Side-chain replacements in a nanobody against a DinB-like protein

The target was a DinB-like domain-containing protein, or possibly one domain of it. Its site was largely helical, with aromatic side chains lying beside a cluster of histidines.

Target sequence: MTKEIEHLLQAFEEWALFVKTMIHLQERIWNSSLEEGKWTMKSIVSHVMLWDRYFYKEAIEKITLKQPVTLKHMNFEEFNRKAIEFGNRTETSEIVNKAITYRHKIMNDIRGLSEEQLHQTYLDAEGNVFYIPQYLKDFIWHDQHHMEPLKTYLESLEA

Starting nanobody: QVQLVESGGGLVRPGGSLRLSCAASGSGLPFFQYGWYRQAPGKQRELVARIILQILIEYADSVKGRFTISRDNAKNAVYLQMNSLKPEDTAVYYCNAQGDDLGTTDYWGQGTQVTVSS

Structure prediction before any mutation:
Amino acid sequence: MTKEIEHLLQAFEEWALFVKTMIHLQERIWNSSLEEGKWTMKSIVSHVMLWDRYFYKEAIEKITLKQPVTLKHMNFEEFNRKAIEFGNRTETSEIVNKAITYRHKIMNDIRGLSEEQLHQTYLDAEGNVFYIPQYLKDFIWHDQHHMEPLKTYLESLEA
Amino acid sequence: QVQLVESGGGLVRPGGSLRLSCAASGSGLPFFQYGWYRQAPGKQRELVARIILQILIEYADSVKGRFTISRDNAKNAVYLQMNSLKPEDTAVYYCNAQGDDLGTTDYWGQGTQVTVSS
């Protein structure tokens, strides 16, 4: 495993570590919105968890099983709406547990791949490219996009 | 305040190529998703291509195999390479960007004209 991949996995884990710091927050904080009309904290965690579940099931797990990657075209606005609905109907403890579990499943499976598998280009059934280093970079950025507002919001509650 | 500025439109013969560019500026960069839409006279605006991060890409059936969307996050730019152009590709092309917060705020450019004519 290259130094680049090792650094990416360290950065990719930061989301799970951050979610762990929030485990004991009161339910009313979990159900609060960062701003009026914005997603709740619970919805944001559900959203990231469901993207992790999707990529775990349709790409990473498939690669470890030496099966074709099954990523597909989707309506991303609808995906996000369903993630909010899932968060609303699901217990916070379950969402948190799944968020941490899927993130670590992805990391553990990637750690077990050969150098060839790590740097291979995979094609899904629609001909779209999946490349593990780029996937990690993209979701590290996506994690930071969500973590920064969450940290700011939580800090504002302490004041 | 987000600004999207398209460029690269023009007049081209059938079978020709054009490369559209969209420069994004403002807060929230790079955006979670970018898209190219087009609107021909008297028609509704339609999706041409959409890209989420670097890894999830969608094309309209009418452009698959001819058009390629890409993004350069370091430059906050989105591109549409259009090959094998046909007269039915004539439209105003719009860049779209969307964050991944509430997902309800879309940002749109002013559009660039593409005309495919013999």

Nothing here rests on a binding measurement; every structure and outcome was computed. Numbering is sequential along each chain and follows no antibody scheme. Each step made replacements in the nanobody that was best so far, called the incumbent.

At the start, binder F32 in CDR1 lay against target W51, W141 and H142. CDR2 covered target F55, F76 and F139, and CDR3 reached the histidine cluster and the W39 loop.

The first step combined F31Y in CDR1, L53H in CDR2 and D100S in CDR3. F31 had grazed target W141, L53 had rested against target D138, F139 and W141, and D100 had hydrogen-bonded to target H47, H142 and H146. With these installed, the nanobody was predicted to be an inferior binder. No reliable pose emerged, so there were no new contacts to read. Plausibly histidine was too polar for the aromatic patch, or serine too short to stand in for a carboxylate.

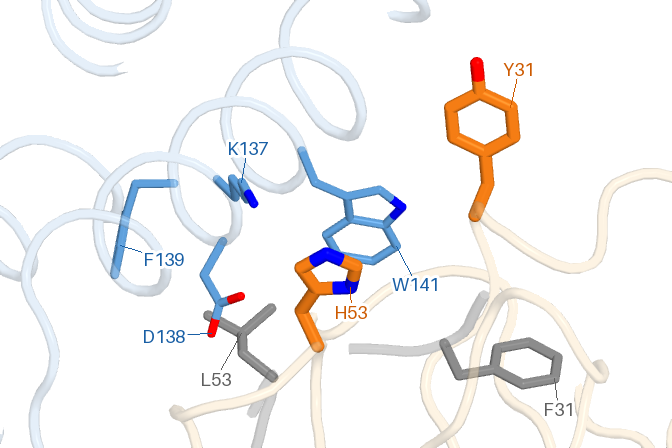
L53H and F31Y near target K137, D138, F139 and W141, with old side chains in gray, new ones in orange and target residues in blue. Only one of the repeated predictions is pictured each time, with dashes for its possible hydrogen bonds; the discussion ignores those that don't recur across predictions.

Step two made Q98L, D100Q and L102V, all in CDR3. Q98 had no lasting contact, D100 held the target histidines, and L102 leaned on target K38 and W39. The variant's predicted affinity came out behind the incumbent's, and its placement was uncertain. Glutamine can hydrogen-bond but is longer than aspartate and uncharged, which may have mattered.

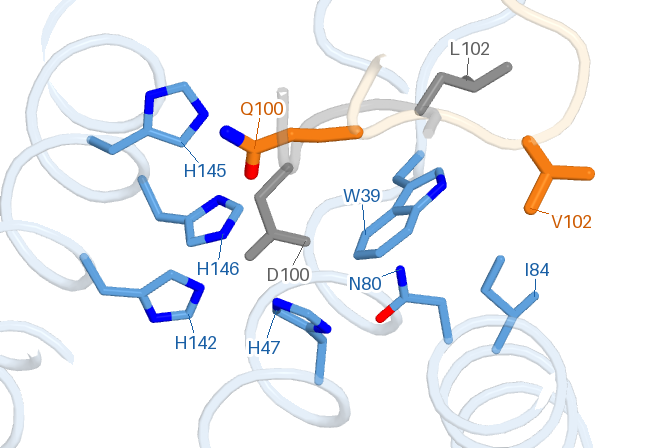
D100Q and L102V with target W39, H47, I84, H142, H145 and H146.

Step three tried L53A, D100H and L102V, at the positions facing target F139 and W141, the histidine cluster and the W39 loop, respectively. The computed verdict for binding was impairment, again without a trustworthy pose. Alanine and valine both offer less nonpolar surface than leucine, and D100H put another imidazole where an acid had been. Any of these could have contributed.

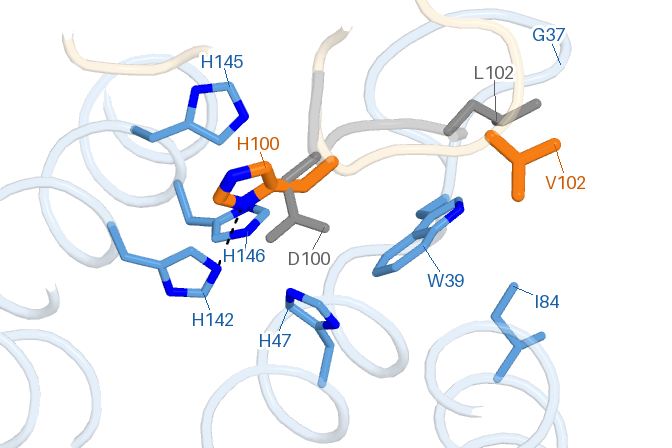
D100H and L102V with target W39, H47, I84, H142, H145 and H146.

Step four paired I52W in CDR2 with D101S in CDR3. I52 had touched target F76, while D101 only brushed target W39 and H145. This binder was predicted to engage the target more tightly and became the incumbent. The pose shifted, with the new tryptophan spanning target W51, F76, F139 and H142, and S101 just skimming target W39. Binder Q33 and R50 gained contacts with target H73, and F31 with target H145, while binder F32 lost target W51 and H142, and L53 lost target W141. The indole may have helped by filling aromatic space, but neither replacement was tested alone.

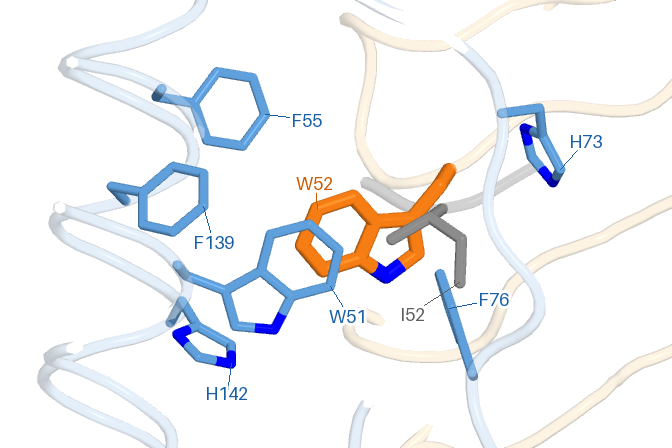
I52W among target W51, F55, H73, F76, F139 and H142.

Step five brought L53F, L102P and T104F. L53 now sat against target D138 and F139, L102 against target W39 and I84, and T104 in CDR3 had no regular partner. The result was modelled as an inferior binder and could not be placed with confidence. A rigid phenyl ring may have fitted poorly at position 53, although the CDR3 changes could also have been responsible.

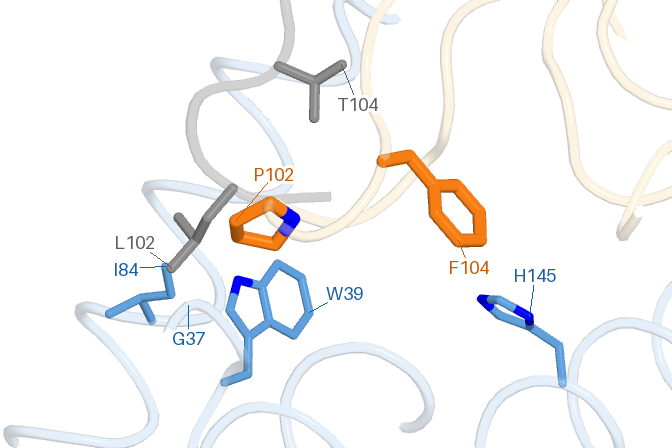
L102P and T104F near target G37, W39, I84 and H145.

Step six was Q54T alone, in CDR2. The glutamine had touched target Q134 and D138, with a backbone hydrogen bond to the latter. Predicted affinity came out about even, and the incumbent stayed. Threonine kept the backbone bond and added a side-chain hydrogen bond to target D138, but lost touch with target Q134. The gain and loss probably offset each other.

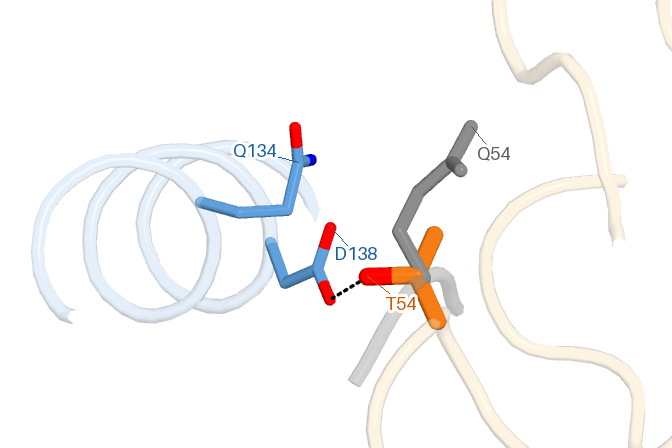
Q54T beside target Q134 and D138.

Step seven combined F31S, W52R and S101L. F31 had lain against target W141 and H145, W52 against target W51, F76, F139 and H142, and S101 at the fringe of target W39. The predicted verdict was impairment, and no dependable pose was found. A positive charge in that largely aromatic hollow was a likely liability, and serine also gave up the ring at position 31.

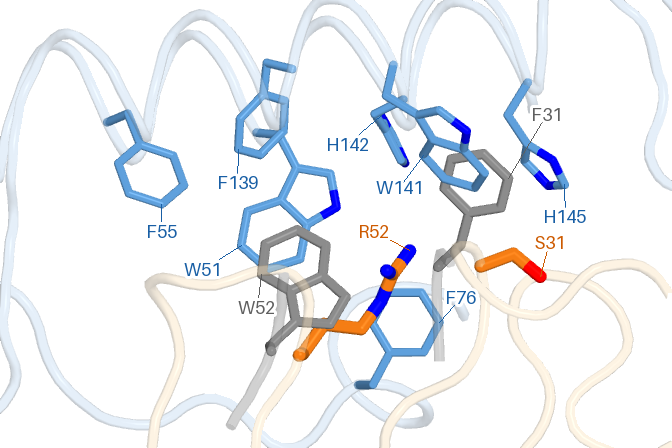
W52R and F31S with target W51, F55, F76, F139, W141, H142 and H145.

Step eight made L53Q, D100I and L102N. The leucines had covered target D138 and F139, and target W39 and I84, respectively. D100 had hydrogen-bonded to target H47 and H142, and through a backbone bond to target N80. This variant was expected to bind far less tightly than the incumbent, and its pose was unresolved. It probably inverted what the surface needed, offering amides to greasy patches and a hydrocarbon to the histidines.

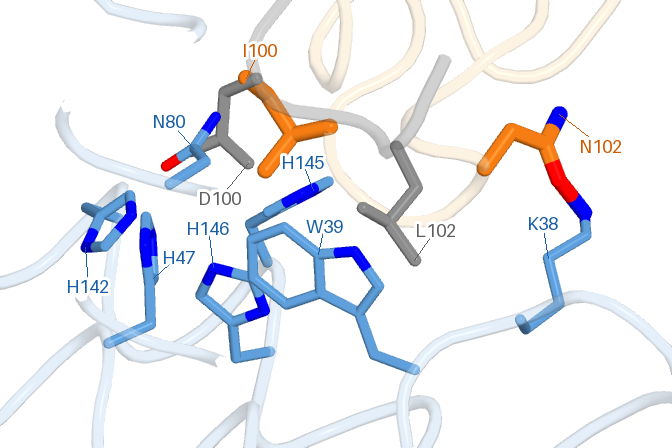
D100I and L102N with target K38, W39, H47, N80, H142, H145 and H146.

Step nine tried F31K, W52T and D100N. These replaced the ring beside target W141 and H145, the indole between target W51 and F76, and the acid bonded to target H47 and H142. With them installed, the nanobody was predicted to be a far inferior binder, with no credible placement. Asparagine keeps aspartate's shape without its charge, but because two aromatic side chains went at the same time, the charge could not be singled out.

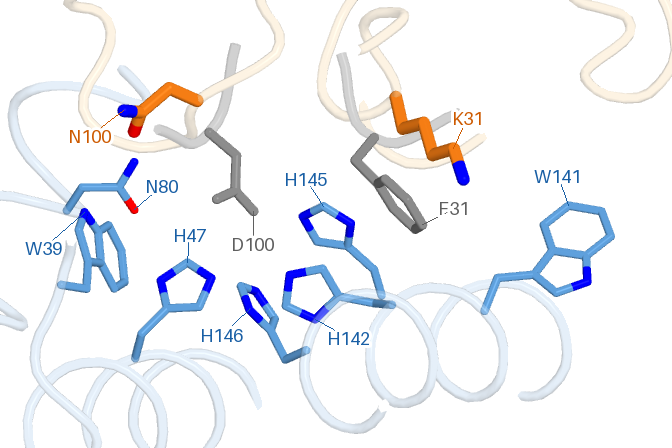
D100N and F31K, with the variant laid onto the earlier design's pose, near target W39, H47, W141, H142, H145 and H146.

Step ten paired S101D with L102P. S101 had hardly met target W39, and L102 had rested on target W39 and I84. Computed affinity came out about level, so neither was kept. The restored aspartate made only glancing contacts with target K38, W39, N80 and H145, and proline held target W39 while losing I84. This end of CDR3 appeared tolerant, perhaps because proline still gave the indole a nonpolar ring to lie against.

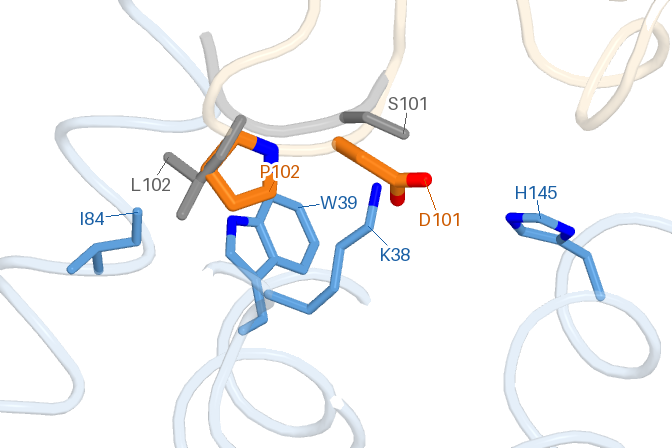
L102P and S101D near target K38, W39, I84 and H145.

Step eleven introduced R50P and I55H in CDR2, together with D100L. R50 had hydrogen-bonded to target H73, I55 had nestled against target F55, Y135 and F139, and D100 had bonded to target H47, H142 and N80. The predicted verdict was severe impairment, and the complex was too uncertain to show contacts. Proline could have distorted the strand entering CDR2, histidine brought polarity to an aromatic patch, and leucine's side chain cannot hydrogen-bond.

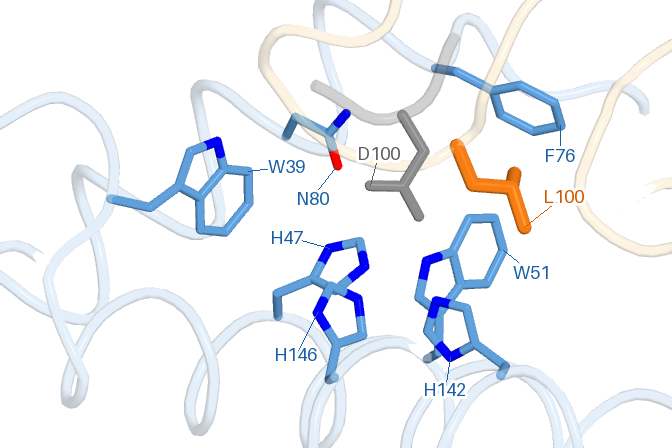
D100L among target W39, H47, W51, F76, N80, H142 and H146.

Step twelve combined P30F in CDR1 with Q54T and L102P. P30 had no persistent contact in the incumbent, Q54 met target Q134 and D138, and L102 met target W39 and I84. This binder was predicted to engage the target more tightly, and all three replacements were carried forward. F30 reached target W141, T54 added its hydrogen bond to target D138, and P102 lay on target W39. Binder L53 regained target W141, while F31 lost target H145. Since the other two replacements had appeared in neutral steps, the new aromatic contact from F30 was the likeliest explanation, though it was never isolated.

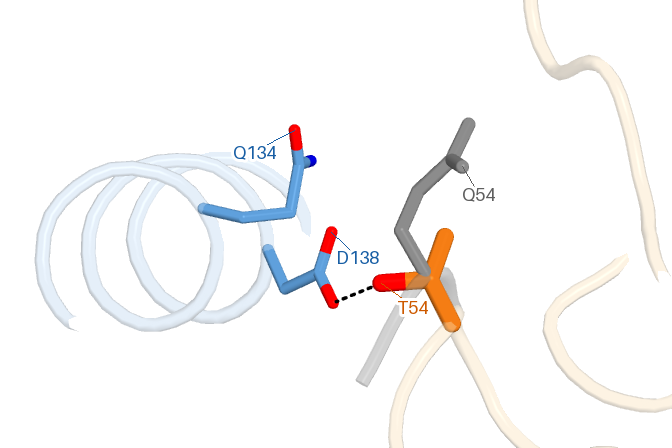
Q54T next to target Q134 and D138.

Step thirteen was W52I alone, restoring the starting residue where tryptophan had been touching target W51, F76 and F139. The nanobody was predicted to be a far superior binder and became the incumbent. I52 contacted target H73 and F76, binder L56 gained target K72 and H73, and binder Q98 gained target F76. The smaller side chain may have let its neighbours settle against that stretch of the target. Tryptophan had arrived in a favorable step, so either its value depended on the surrounding residues or D101S had contributed more than its contacts suggested.

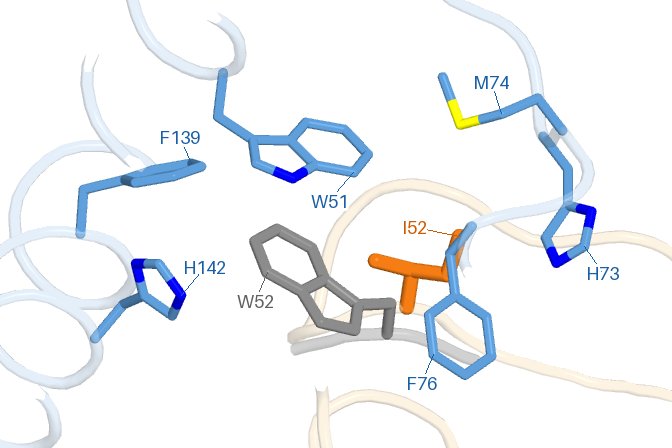
W52I among target W51, H73, M74, F76, F139 and H142.

Step fourteen made F32Y and Q33V in CDR1. F32 had been tucked against target W51, F76 and H142, and Q33 had hydrogen-bonded to target H73 while touching F76. Predicted affinity came out far behind. Y32 hydrogen-bonded to target H47 and H142 but left W51 and F76, and V33 kept only target F76. Binder I52, I55 and L56 also lost contacts. The new hydrogen bonds apparently did not repay the lost aromatic packing and the lost bond to target H73, though the blame could not be divided between the replacements.

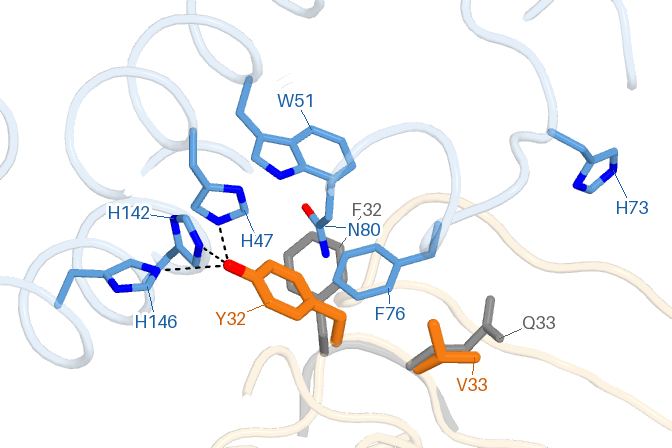
F32Y and Q33V with target H47, W51, H73, F76, H142 and H146.

Step fifteen was S101L alone, where serine had come to rest against target W39. The computed verdict was essentially no change, and serine stayed. Leucine touched target W39 and H146, and binder I57 picked up target N128. Extra contact at this apparently peripheral position seemed to be worth little.

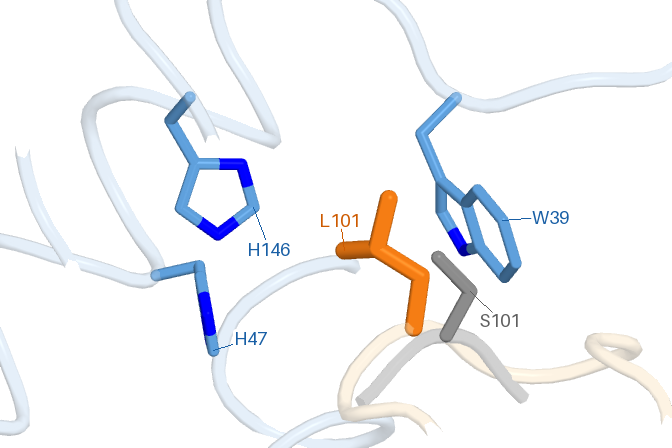
S101L near target W39, H47 and H146.

Step sixteen combined F31Q, S101E and P102R. F31 had only brushed target W141, S101 had touched target W39, and P102 had touched target W39 and I84. This variant was predicted to engage the target far less tightly. In a shifted pose, E101 hydrogen-bonded to target H47, H142 and H146, R102 kept only target W39, and Q31 found no lasting partner. Binder R50 gained a salt bridge to target E77, but F30 lost target H142 and H145, and F32 traded target W51 for W141. The glutamate may have competed with binder D100 for the histidines and pulled CDR1 out of position.

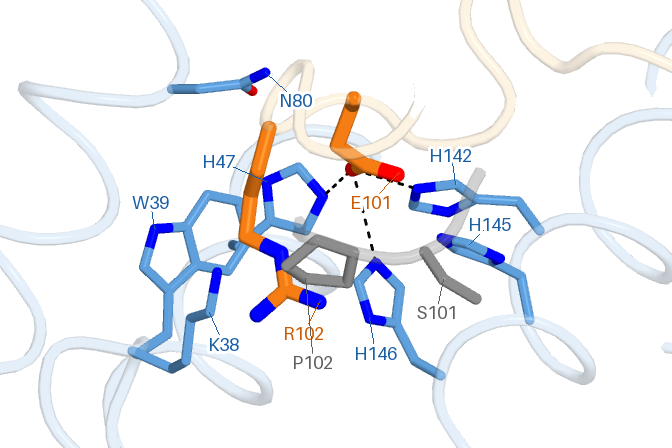
S101E and P102R, with the old binder laid onto the new pose, near target W39, H47, N80, H142, H145 and H146.

The best design overall came from step thirteen and carried P30F, Q54T, D101S and L102P. It was predicted to bind far better than the start, with a confidently modelled interface.

Final nanobody: QVQLVESGGGLVRPGGSLRLSCAASGSGLFFFQYGWYRQAPGKQRELVARIILTILIEYADSVKGRFTISRDNAKNAVYLQMNSLKPEDTAVYYCNAQGDSPGTTDYWGQGTQVTVSS

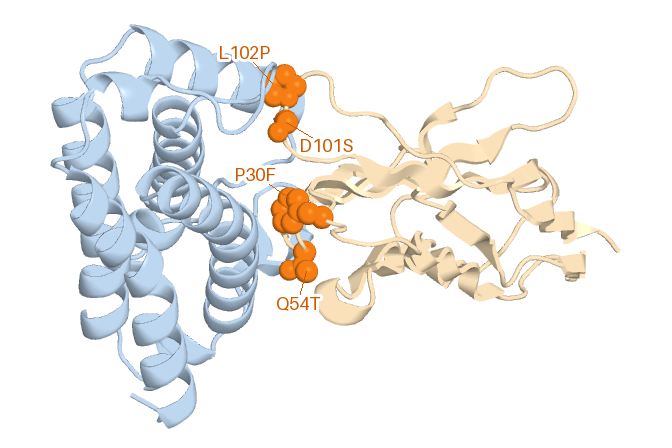
The whole final complex, with the target in pale blue, the binder in pale orange and the side chains that differ from the start as orange spheres.

For this target, the predictions favored aromatic and aliphatic side chains arranged around an acidic anchor. The anchor was binder D100, hydrogen-bonded to target H47, H142, H145 and H146. Every variant lacking it fared worse, although each had other replacements too. In CDR1, they favored phenylalanine at 30 against target W141, phenylalanine at 32 against target W51 and F76, and glutamine at 33 bonding to target H73. In CDR2, they favored aliphatic side chains, with L53 against target F139 and W141, I55 and L56 around target F55, and, most clearly, isoleucine over tryptophan at 52 in the final setting.

There was more freedom at binder position 54, which took glutamine or threonine, at 101, which took serine, aspartate or leucine, and at 102, which took leucine or proline. Mostly on the evidence of combined replacements, the predictions disfavored removing the acid at 100, putting polar or charged groups on the aromatic patches, and adding hydrogen bonds to the target histidines at the expense of CDR1 packing.